Engineer: The target is the bacterial arginine repressor.

Target sequence: MSERDRLSVLADLIRKERISNQMELKEHLLAHGYETTQSSISRDLKKLGVVKVDGAYKTPSIAPGESSKVDRLDAVTAGDNMIVLRTGPGNANRAAVIIDRANLSGLLGTIAGDDTIFCAVANRQEQAKVLKKIFTLFE

Starting minibinder sequence: SSEAEKLLGRLMIAMLEALIEYGERLIEYYEREKPRAKDPERIDRILARARRFVRAVKRLRDAARRRQ

In silico complex, binder last:
Amino acid sequence: MSERDRLSVLADLIRKERISNQMELKEHLLAHGYETTQSSISRDLKKLGVVKVDGAYKTPSIAPGESSKVDRLDAVTAGDNMIVLRTGPGNANRAAVIIDRANLSGLLGTIAGDDTIFCAVANRQEQAKVLKKIFTLFE
Amino acid sequence: SSEAEKLLGRLMIAMLEALIEYGERLIEYYEREKPRAKDPERIDRILARARRFVRAVKRLRDAARRRQ
């Protein structure tokens, strides 16, 4: 199993489960077929930039050496001028960078919080077009 | 313009104003964080995007006010 595959599994586990210590993490890895040592886990956590917050492990929204795919993107419209995108926690800035780099016609600008992106459009016709293009980017 | 249409216009303007305020607070936060940031160039990119967003929403708000 490659280091990239192991790091991706580890990051995914930390995002999906509330894990409070290395023993719990080792148990989850074993359940997925990865036998590990504490020194290996410690090294992997450092590579991912994992920290403890409120007694649980957390990863950055985009960790070094991990795939940058956005897990989920939900959208609602607001009036004629806004698209509100919902991401997983910590993923909004990454998604907004992807959207900005696509340079979508009709998108006037974006602003990202932790799990929400606000996208400004000129009118309802552009709102519909831009929304469709955004979801195409994340297919 | 009917009473309902005037009310909807005022609600849209209020929403745009709230988004401007949100964007300005985010700009203030990142401006304050930049001197201590490990990657200040990333902060600059966030600020540029937020400032562009605020400018765009202000133009939309001003256009909406003119239609009132």

Analyst: Every structure and binding outcome discussed here is a computational prediction, not a measurement.

Engineer: The first round puts L19K+L26R into the binder's first helix. How does that fare?

Analyst: The pair is predicted to impair binding, so the starting design remains the current lead. Both mutations replace leucine with a long, positively charged side chain. Neither design can be placed reliably on the target, so there are no trustworthy contacts to explain the difference.

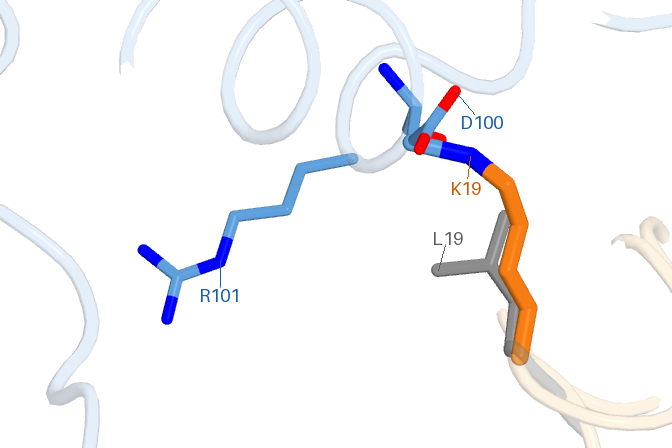
Binder mutation L19K with target D100 and R101, the old binder laid onto the new pose; in close-ups the old side chain is gray, the new one orange and target residues blue. Only one of the repeated predictions is pictured each time, with dashes for its possible hydrogen bonds; the text follows the consensus of the predictions, so the two can differ.

Engineer: What about L19F by itself?

Analyst: It is predicted to improve binding greatly, and this design becomes the current lead. With leucine there is no dependable pose, whereas now binder F19 rests against target M82 and F118. Methionine and phenylalanine are both good partners for an aromatic ring, and the broader, flatter side chain probably covers this hydrophobic patch well enough to anchor the helix.

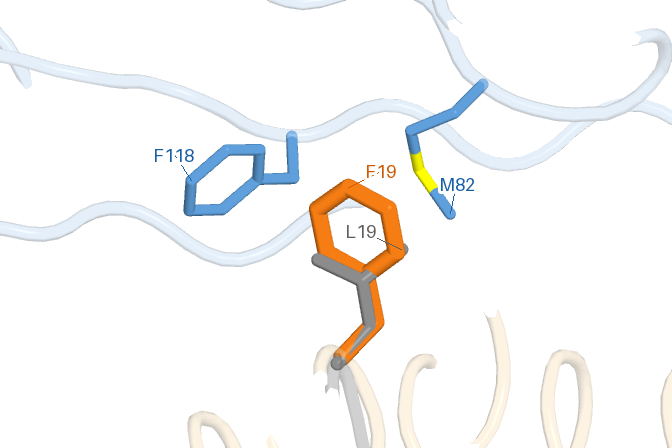
L19F with target M82 and F118, the old binder overlaid on the new pose.

Engineer: Keeping F19, what does R36Y do, farther along the first helix?

Analyst: It is predicted to be tolerated, with no real gain, and is not carried forward. Binder R36 only grazes target E17, R18 and H28, and the tyrosine finds no consistent partner. There seems to be little interaction to lose here.

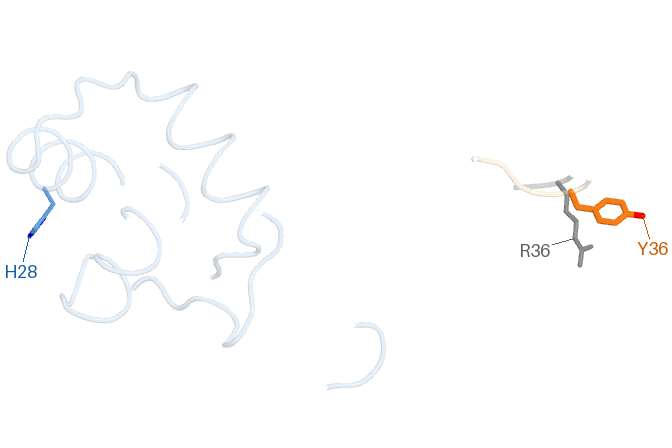
R36Y shown with target H28.

Engineer: And L60H, in the second helix?

Analyst: The calculation strongly disfavors it, so leucine stays. Binder L60 sits against target N81 and L108, and with histidine the binder no longer has a well-defined placement. A polar ring is probably a poor substitute for an aliphatic side chain next to the target's leucine.

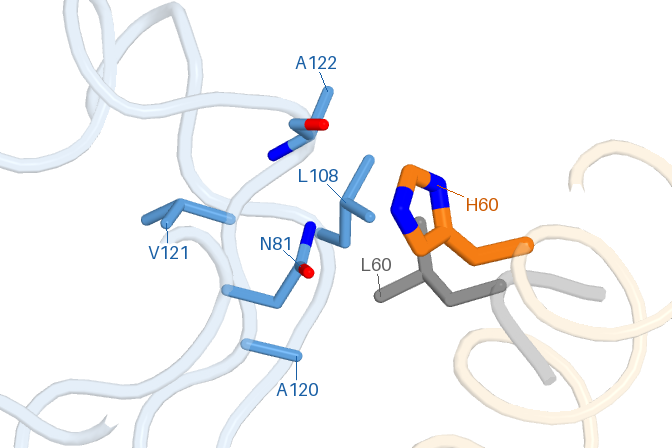
L60H with target N81, L108, A120, V121 and A122.

Engineer: How does A18G+L26M, both in the first helix, compare with the current lead?

Analyst: This pair is predicted to be advantageous, and both mutations are kept. Binder position 18 has no persistent contact with the target as either alanine or glycine. At position 26, leucine touches target I111, while methionine reaches A112 as well. Its longer, flexible side chain is a plausible source of the gain, though this round alone cannot separate the two mutations.

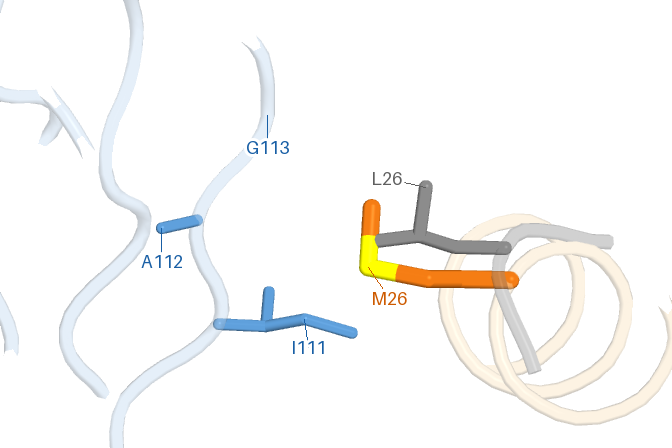
L26M with target I111, A112 and G113.

Engineer: What happens with Y22T+R52K, one mutation in each helix?

Analyst: Predicted binding is severely impaired, and neither is adopted. In the current lead, binder Y22 lies against target I111 and F118, and binder R52 forms a hydrogen bond to the backbone of target L108. The variant has no reliable pose. Threonine may be too short to cover the tyrosine's patch, and lysine may not reproduce arginine's bonding geometry, but either or both could be responsible.

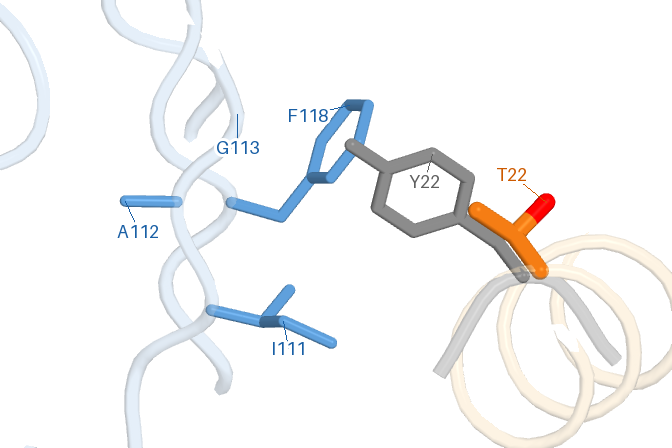
Y22T with target I111, A112, G113 and F118.

Engineer: What is the result for F53W, in the second helix?

Analyst: It is predicted to be very damaging, so phenylalanine is retained. Binder F53 nestles among target M82, T110, I111, F118 and A120. Tryptophan keeps those neighbors and adds G109 and C119, but elsewhere binder M26 loses target A112 and binder A50 loses target I111. The larger ring appears to shift the binder, gaining local contact at the expense of the surrounding fit.

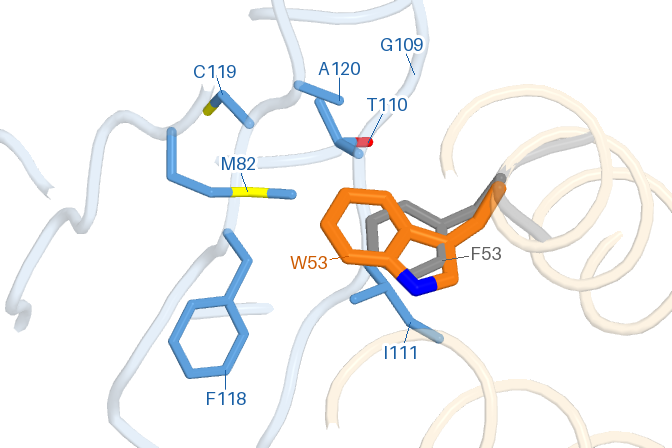
F53W with target M82, G109, T110, I111, F118, C119 and A120, the old binder overlaid on the new pose.

Engineer: How about Y22F+L60V?

Analyst: That combination is heavily disfavored by the calculation, and the current lead stands. Binder Y22 contacts target I111 and F118, and binder L60 contacts target N81, L108 and A122; after the mutations, the binder's placement is uncertain. Both look conservative, removing only a hydroxyl at 22 and a carbon at 60. The hydroxyl, the leucine's reach or both may matter.

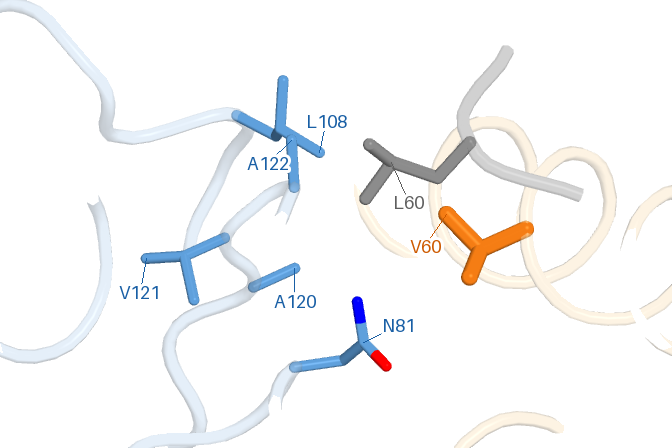
L60V with target N81, L108, A120, V121 and A122.

Engineer: This round has I46Y+F53L, both in the second helix. What is the verdict?

Analyst: The pair is predicted to impair binding sharply and is dropped. Binder I46 only brushes target N93, whereas binder F53 occupies the patch around target M82, I111 and F118. No convincing pose emerges for the variant. Losing the ring at 53 looks the likelier cause, although a bulky tyrosine at 46 could also interfere.

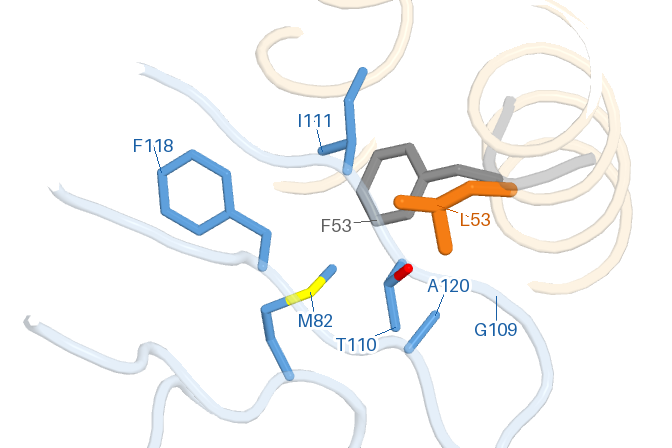
F53L with target M82, I111, F118 and their neighbors, the variant laid onto the earlier design's pose.

Engineer: Back in the first helix, what does M15R do?

Analyst: The calculation treats it as neutral, so the current lead keeps methionine. Binder M15 touches target A78, and arginine touches both A78 and the loop residue G79. Arginine's long hydrocarbon stem can probably stand in for methionine here, and the added contact brings no evident benefit.

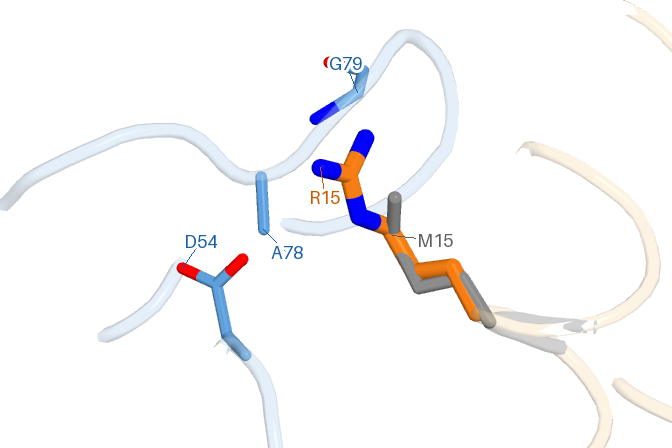
M15R with target D54, A78 and G79, the old binder overlaid on the new pose.

Engineer: And L16M+M26G, in that same helix?

Analyst: Together they are predicted to be highly damaging and are left behind. Binder L16 has only glancing contact with target N81, while binder M26 lies against target I111 and A112. The variant cannot be positioned with confidence. Glycine removes the side chain at 26 and tends to loosen a helix, which could explain the loss, but a contribution from L16M cannot be excluded.

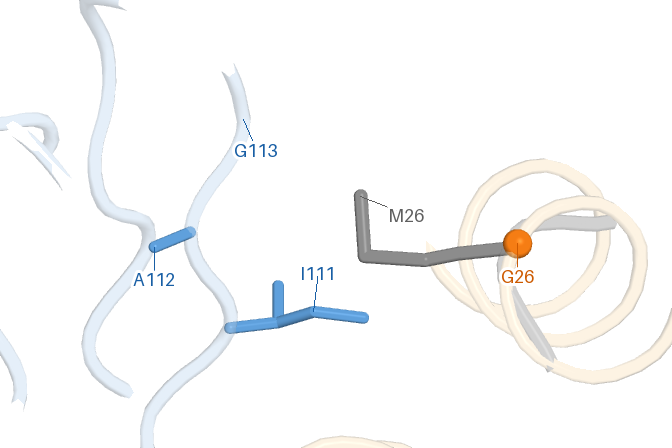
M26G with target I111, A112 and G113, the variant laid onto the earlier design's pose.

Engineer: M26L restores the original residue while leaving G18 in place. How does it compare?

Analyst: It is predicted to impair binding, so M26 stays. Leucine still meets target I111 but gives up the contact that methionine makes with A112. This isolates position 26 and supports the inference that reaching A112 contributes to the gain from A18G+L26M.

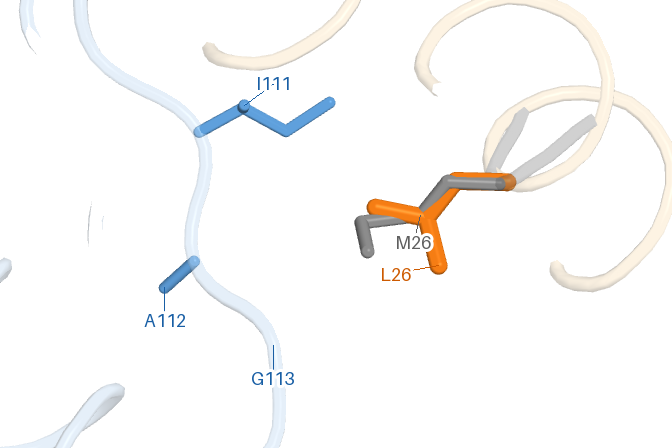
M26L with target I111, A112 and G113.

Engineer: How does R52F+L60N fare, in the second helix?

Analyst: It is predicted to impair binding greatly and is discarded. Binder R52 hydrogen-bonds to the backbone of target L108, and binder L60 rests on target N81, L108 and A122; the variant has no dependable pose. Phenylalanine's side chain cannot donate that bond, and asparagine is polar where leucine is hydrophobic, so either could be at fault.

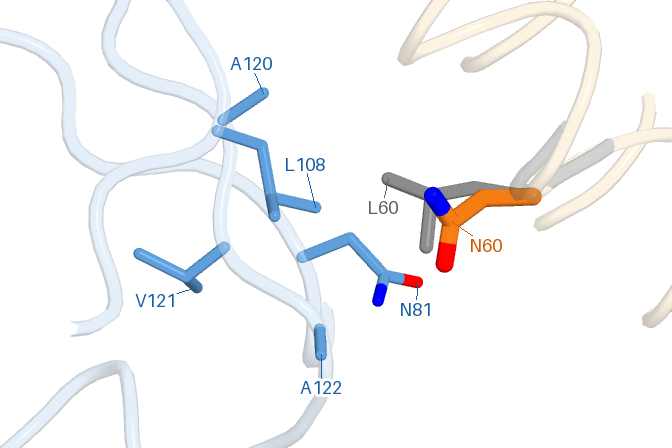
L60N with target N81, L108, A120, V121 and A122, the variant laid onto the earlier design's pose.

Engineer: What does F53L do without a second mutation?

Analyst: Even alone, it is strongly disfavored by the calculation and is not kept. Phenylalanine contacts target M82, T110, I111, F118 and A120, while leucine leaves the binder without a settled pose. I46Y is therefore not needed for a large loss. With tryptophan also faring badly, the site seems to select for size and shape as well as hydrophobicity.

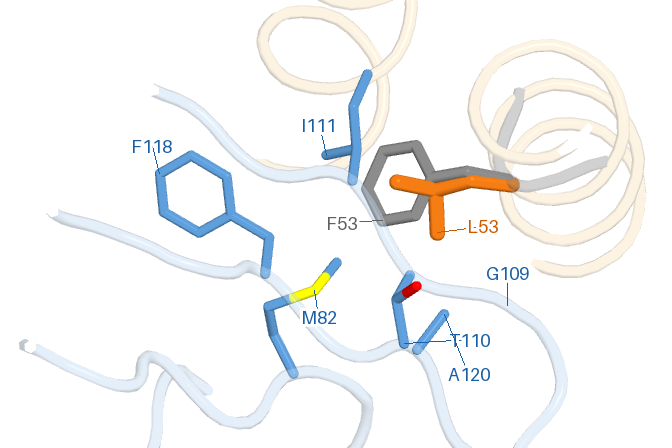
F53L with target M82, G109, T110, I111, F118 and A120, the variant laid onto the earlier design's pose.

Engineer: What about F19D, in the first helix?

Analyst: It is predicted to be severely damaging, and F19 remains. The ring's contacts with target M82 and F118 give way to an unresolved placement. Aspartate is short and charged, and burying it against these nonpolar side chains would likely cost hydration with little in return. This agrees with the large predicted gain from L19F.

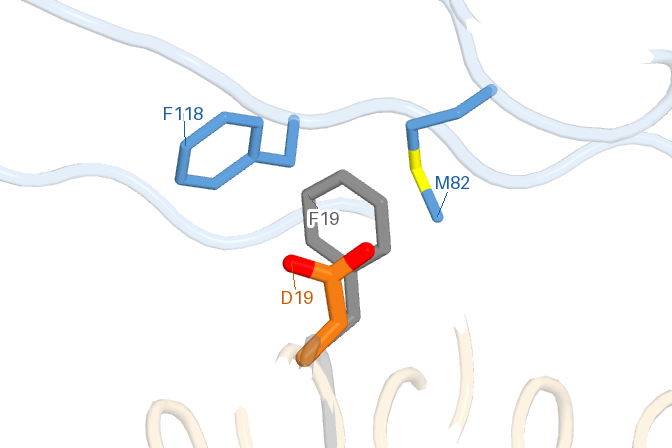
F19D with target M82 and F118, the variant laid onto the earlier design's pose.

Engineer: What is the effect of M26Q?

Analyst: The calculation favors it, and it joins the current lead. Methionine simply lies against target I111 and A112. Glutamine keeps the I111 contact and forms a hydrogen bond to the backbone of A112. It has similar reach, and its amide tip probably suits an exposed backbone group on this target strand better than methionine's nonpolar end.

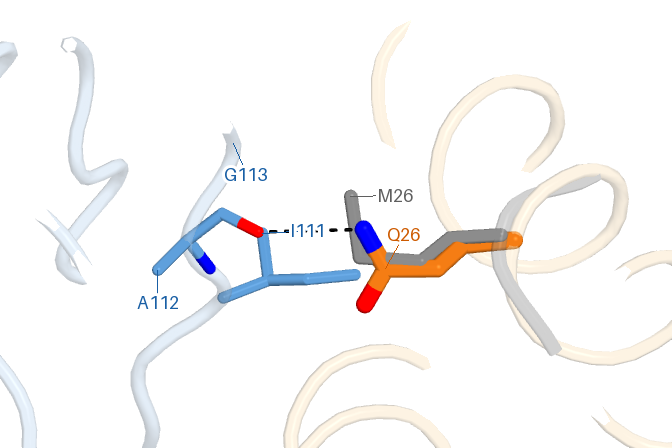
M26Q with target I111, A112 and G113.

Engineer: What about L8E, near the start of the first helix?

Analyst: It is predicted to improve binding and is carried forward. Neither leucine nor glutamate at binder position 8 makes lasting contact with the target, so the contacts do not explain the gain.

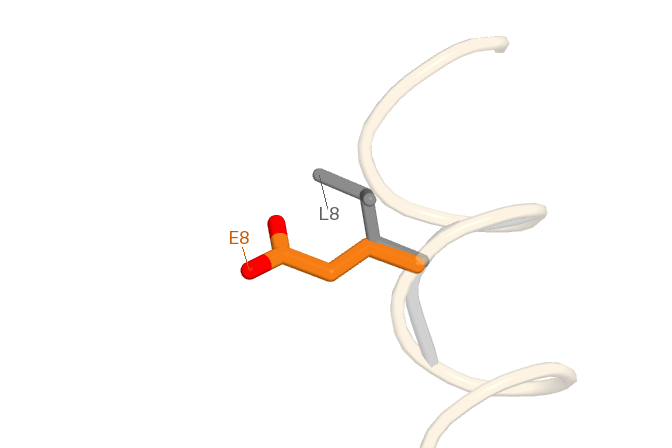
L8E, with no target residue close enough to be drawn.

Engineer: Which design comes out best overall?

Analyst: The one carrying L8E+A18G+L19F+L26Q relative to the start. It is predicted to bind far better than the starting design, with a confidently modelled interface.

Final sequence: SSEAEKLEGRLMIAMLEGFIEYGERQIEYYEREKPRAKDPERIDRILARARRFVRAVKRLRDAARRRQ

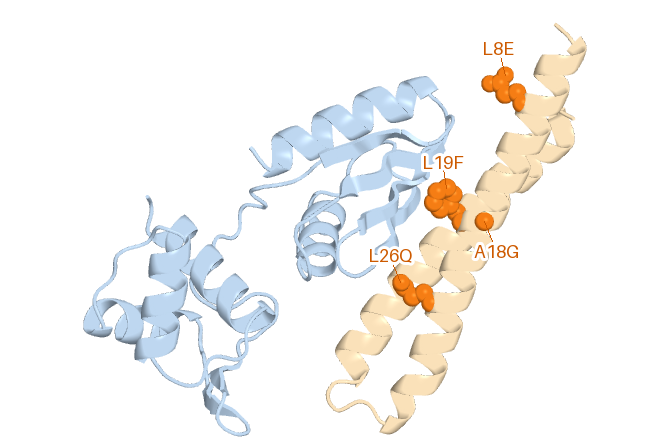
The whole final complex, with the target pale blue, the binder pale orange and side chains that differ from the start as orange spheres.

Engineer: What does this target want from a binder?

Analyst: The predictions favor well-fitted aromatic rings over the hydrophobic strand surface around target M82, I111 and F118. Phenylalanine at binder positions 19 and 53 has the clearest support. Binder Y22 shares that surface, though it is only ever mutated alongside another residue. Beside this core, the calculation prefers leucine at 60, against target N81, L108 and A122, and glutamine at 26, touching target I111 while bonding to the A112 backbone.

In the final model, binder R49 also forms a salt bridge with target D100, and binder M12, A50 and A56 meet target D80, I111 and L108 respectively, but no round tests them. Binder positions 15 and 36 each tolerate the substitution tried, and glutamate is favored over leucine at 8, away from the interface.

The predictions argue against aspartate at 19, either leucine or the larger tryptophan at 53, and histidine at 60. Every paired mutation that alters binder Y22, R52 or L60, or strips the side chain from 26, is strongly disfavored too. Extra contact is not enough in itself: a side chain seems to need to fit its own site without disturbing its neighbors.